Biochemist: The target is a GIY-YIG catalytic domain-containing protein from Micrococcales, with this sequence: MSLAAKQLLRPASLVRVNDAGTAPKQMGVYGWWFEPGCLPTPVLPHPTADGFELLYVGIAPRKPAVVGSSSKSQLRARLATHARKDASRSTLRLTLGVLLSDELDLTAGMHRGRVNWGPVGEQALTAWMRQHARISWVVDSAPWIVEEELLESVPLPLNISGKDGPFTQSLSVRRQQTRSTARAQL

The starting design is a 64-residue minibinder: MTIEELIKRYDADWYQQYLLNKEYLEKAKASGDEKKIAIAEKEVKDLVELFKEEYYDMIKPYLQ

What is the site like?

Structural biologist: It is rich in arginine. The binder's three helices meet target loops around R62 and S71, a helix carrying R89, the stretch from M110 to V115, and a helix bearing R175, R179 and R183. All structures and outcomes here come from computation, with no experimental test behind them.

Biochemist: Each mutant is compared with the parent, the best design so far. What about N21D with D46N?

Structural biologist: Binder N21 hydrogen-bonds to target R179 and the G113 backbone, while D46 rests against target R112. Predicted affinity falls sharply, and no reliable pose emerges. Aspartate lacks asparagine's hydrogen-bond donor, which the target backbone may need, but either replacement could be responsible.

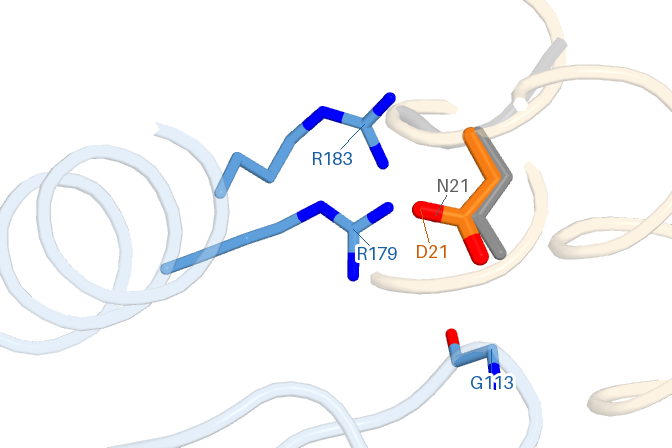
N21D overlaid on the parent's pose, with the old side chain gray, the new one orange, and target G113, R179 and R183 blue. Dashes in these pictures mark polar contacts in a single prediction; the discussion ignores those that don't recur across predictions.

Biochemist: What happens with W14M and E43L?

Structural biologist: W14 lies against target R89 and R114. E43 touches target M110 and G113 and forms a salt bridge with R183. The pair is predicted to boost binding, so this mutant becomes the parent. M14 keeps target R114, and L43 meets target M110 and L186, a nonpolar patch that plausibly suits leucine. Elsewhere, binder D13 gains a salt bridge to target R179, while binder Q17, N21 and E54 lose hydrogen bonds. Neither replacement can take sole credit.

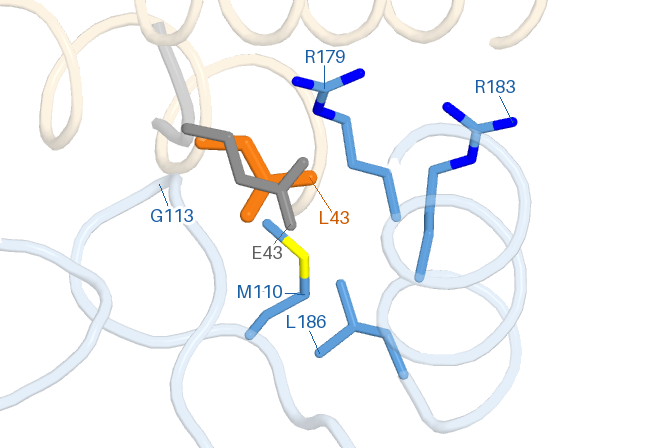
E43L with target M110, G113, R183 and L186.

Biochemist: And D57S with Y62F?

Structural biologist: D57 touches target S71 and hydrogen-bonds to the K72 backbone; Y62 leans on target A65 and V66. Predicted affinity decreases greatly, leaving the binder's placement uncertain. Serine may be too short for that bond, though the lost charge or tyrosine hydroxyl could also matter.

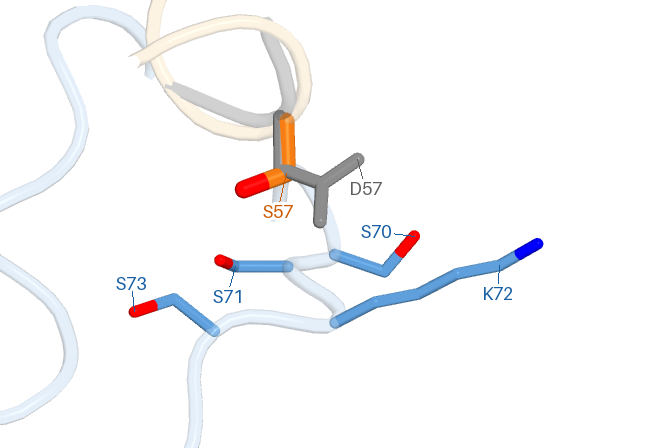
D57S on the parent's pose, near target S71 and K72.

Biochemist: How do R9L and Y55F fare?

Structural biologist: R9 contacts target A65, and Y55 only grazes target R62. Together they are predicted to diminish binding severely once replaced, with no dependable complex. Those modest contacts don't explain so large an effect.

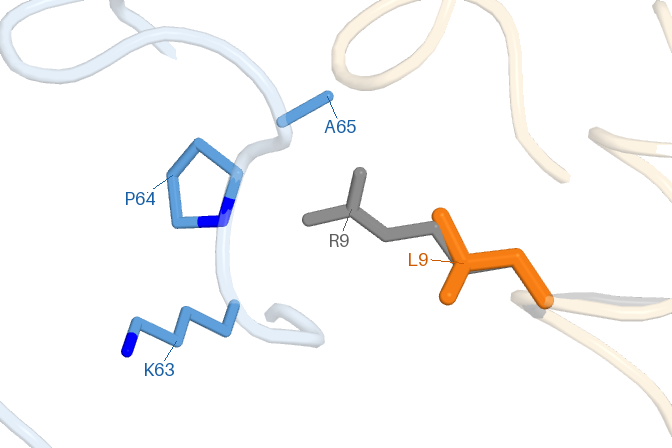
R9L on the parent's pose, beside target K63, P64 and A65.

Biochemist: What about Y10V and E49W?

Structural biologist: Y10 sits against target R62 and A65 and hydrogen-bonds to the K63 and A65 backbones. E49 brushes target R112. Predicted affinity falls steeply, and the new contacts are unclear. Valine probably cannot reach the loop as tyrosine does, although the bulky tryptophan may contribute.

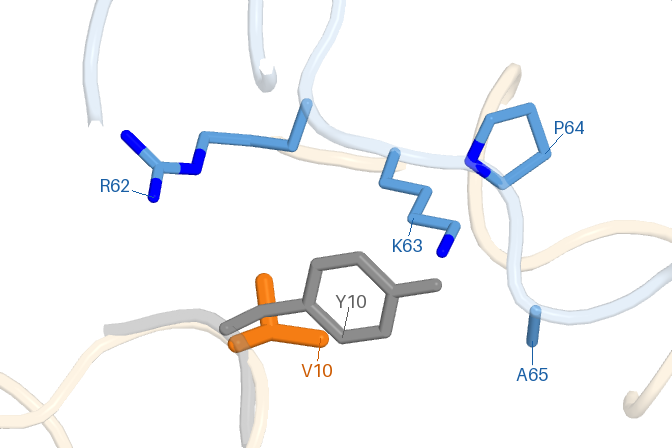
Y10V on the parent's pose, with target R62, K63 and A65.

Biochemist: And L47G with K52R?

Structural biologist: L47 covers target G113 and R114, whereas K52 has no lasting target contact. There is a large decrease in predicted affinity, and no settled pose. Glycine removes a packing side chain and tends to destabilize helices, making it the likelier cause.

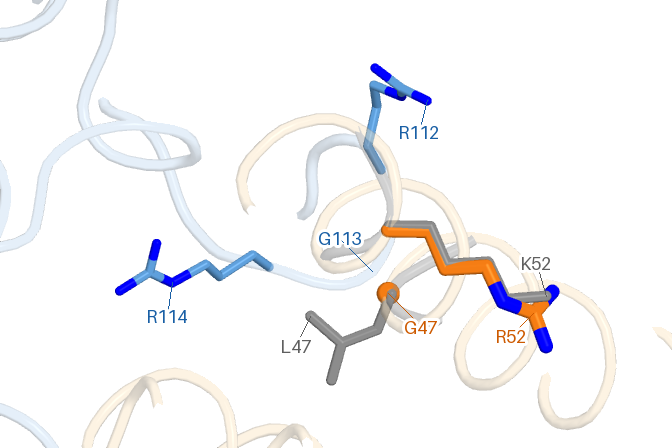
L47G and K52R on the parent's pose, with target R112, G113 and R114.

Biochemist: What do L43V and D46Y do?

Structural biologist: L43 touches target M110 and L186, and D46 touches target R112. This mutant is predicted to diminish binding greatly and cannot be placed reliably. Valine is shorter and less suited to helices, while tyrosine removes a negative charge beside an arginine; either might hurt.

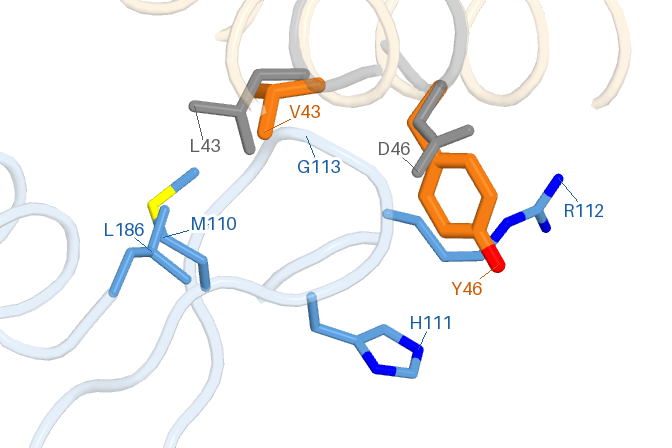
D46Y and L43V on the parent's pose, near target M110, R112 and L186.

Biochemist: How about L20F with L43G?

Structural biologist: L20 rests on target R179, and L43 on target M110 and L186. Predicted affinity rises, and both replacements pass into the parent. F20 spreads across target Q176, R179, S180 and R183, while G43 only skims target G113 and R183. The ring's broader packing may outweigh the lost leucine contacts.

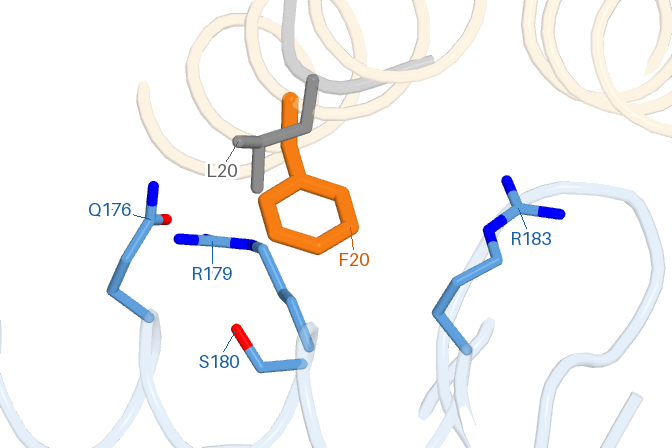
L20F with target Q176, R179, S180 and R183.

Biochemist: What about D13E and E54D?

Structural biologist: D13 touches target T91 and forms salt bridges with R114, R175 and R179. E54 pairs with target R89. Predicted affinity falls far below the parent's, with no trustworthy pose. Both charges are preserved, so side-chain length probably matters at one or both positions.

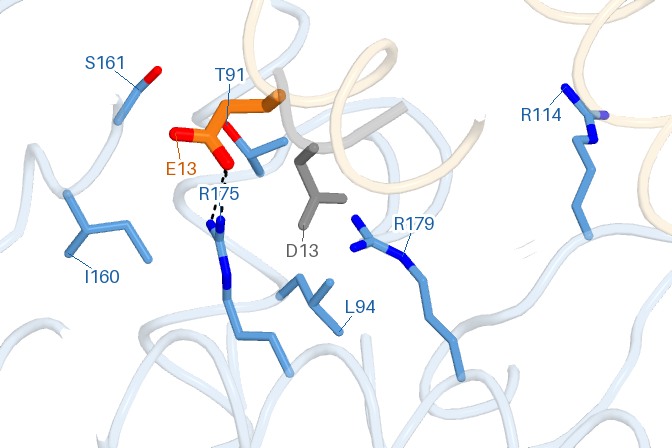
D13E among target T91, R114, R175 and R179.

Biochemist: And Q16W with L50Q?

Structural biologist: Q16 hardly reaches target R179, while L50 nestles among target S88, R89, R112 and R114. Predicted affinity decreases sharply, and the arrangement becomes uncertain. Arginine's hydrocarbon stem offers a packing surface that may suit leucine better than glutamine, though tryptophan could also interfere.

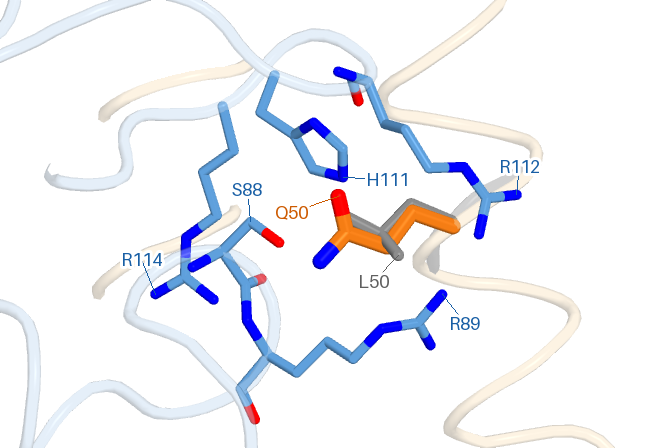
L50Q on the parent's pose, with target S88, R89, R112 and R114.

Biochemist: What if D13E comes with F20L?

Structural biologist: D13 bridges the target's arginine cluster, and F20 lies along the target helix around R179. The combination is predicted to diminish binding severely, giving no clear pose. A second loss involving D13E suggests that glutamate fits poorly, but removing the ring confounds that reading.

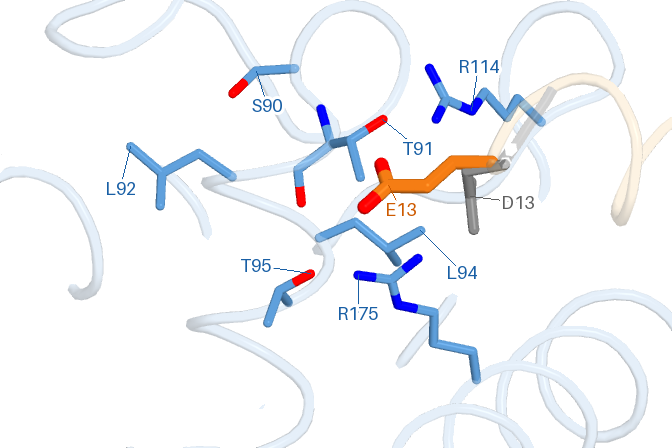
D13E on the parent's pose, near target T91, R114 and R175.

Biochemist: And D13Y with D46W?

Structural biologist: D13 pairs with target R114, R175 and R179, and D46 adjoins target R112. The fall in predicted affinity is large, and no convincing complex forms in the model. Trading small acids for bulky aromatics probably sacrifices charge attraction and crowds the interface.

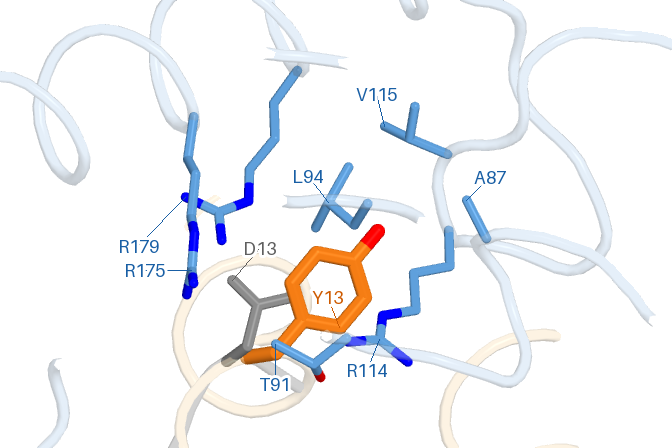
D13Y on the parent's pose, amid target R114, R175 and R179.

Biochemist: How do F20E and Y24L compare?

Structural biologist: F20 contacts target Q176, R179, S180 and R183, and Y24 also leans on that R183. Predicted affinity decreases. E20 makes salt bridges with target R179 and R183, but L24 scarcely meets target R183 and L186. Among other shifts, binder Q17 gains hydrogen bonds, while D13 loses target T91 and R179. Added charge pairing apparently cannot make up for aromatic packing here.

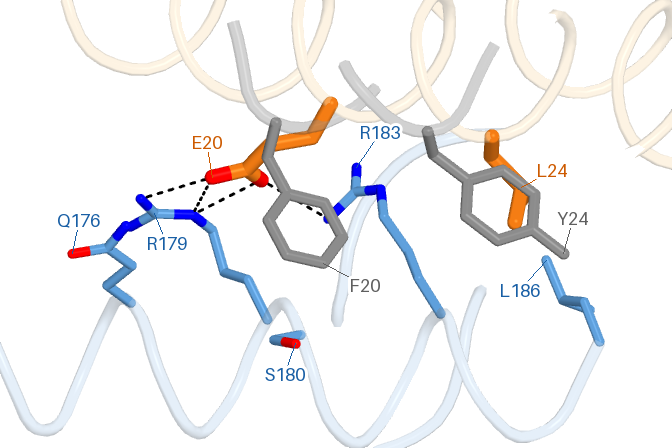
F20E and Y24L with target R179, R183 and L186.

Biochemist: What about N21A with G43L?

Structural biologist: N21 hydrogen-bonds to the target's G113 backbone, and G43 lightly touches target G113 and R183. Predicted affinity falls heavily, with the pose unresolved. Alanine's side chain cannot make that bond, a plausible cause since an earlier parent accommodates L43.

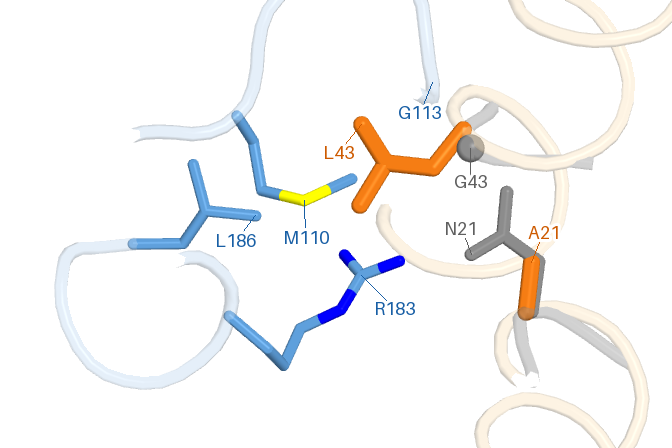
G43L and N21A on the parent's pose, with target M110, G113 and L186.

Biochemist: And N21S with Y62V?

Structural biologist: N21 holds that same bond to target G113, and Y62 contacts target A65. These replacements are predicted to diminish binding greatly, leaving no reliable contacts to inspect. Serine may fall short of the backbone, and valine may lose the loop.

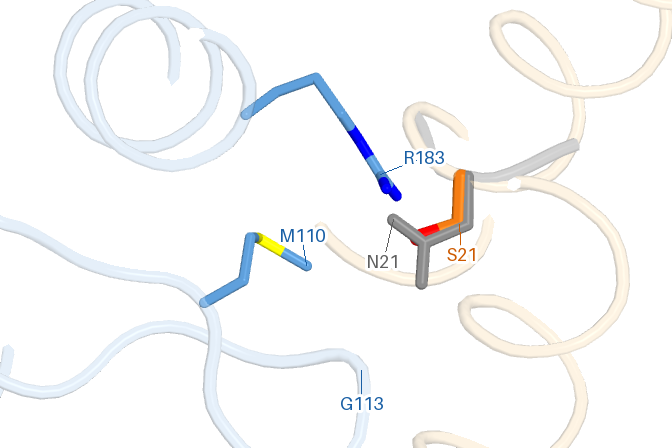
N21S on the parent's pose, near target M110, G113 and R183.

Biochemist: What about G43L with P61V?

Structural biologist: G43 grazes target G113 and R183, and binder P61 rests on target V66. Predicted affinity increases, making this mutant the parent. L43 regains target M110 and L186, while V61 has no persistent target contact. Restored nonpolar packing may help, as may removing glycine and proline from a helix. This also points to N21A as the likelier problem in the earlier pairing.

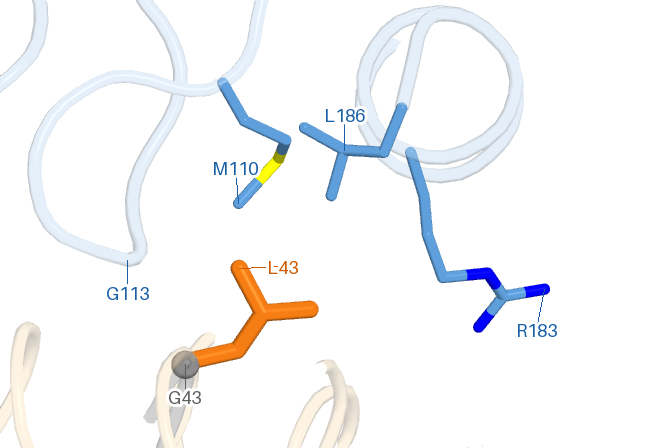
G43L with target M110, G113, R183 and L186.

Biochemist: Which design is best overall?

Structural biologist: That mutant, whose predicted affinity rises far above the starting design's. It carries W14M, L20F, E43L and P61V: MTIEELIKRYDADMYQQYLFNKEYLEKAKASGDEKKIAIAEKLVKDLVELFKEEYYDMIKVYLQ

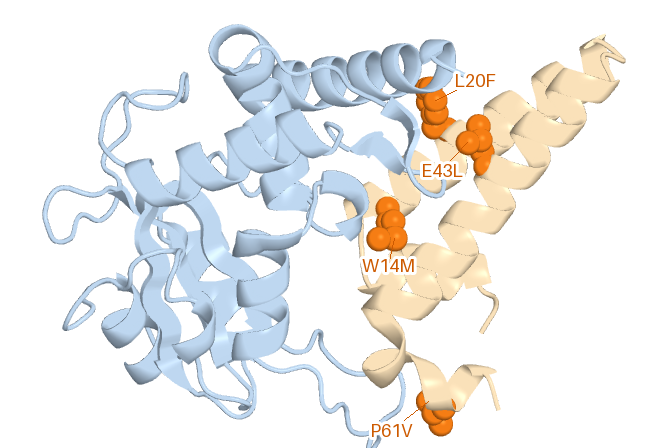
The whole final complex, with the target pale blue, the binder pale orange, and side chains that differ from the start as orange spheres.

Biochemist: What does this target want from a binder?

Structural biologist: The predictions favor meeting its arginines with both charge and packing. Binder D13 pairs with target R114, R175 and R179, while binder E53 and E54 engage target R89. Aromatic F20 and Y24 cover the target helix around R183. Binder L47 and L50 lie against the target stretch around R114, and L43 reaches target M110 and L186. Backbone hydrogen bonds complete the interface, from binder N21 to target G113 and from binder R9 and Y10 to the target loop around A65.

The predictions argue against resizing the binder's acids at 13 and 54, replacing N21 or D46, shrinking Y10, or stripping nonpolar surface from 47 and 50. Because the replacements come in pairs, each of these single-position preferences remains an inference.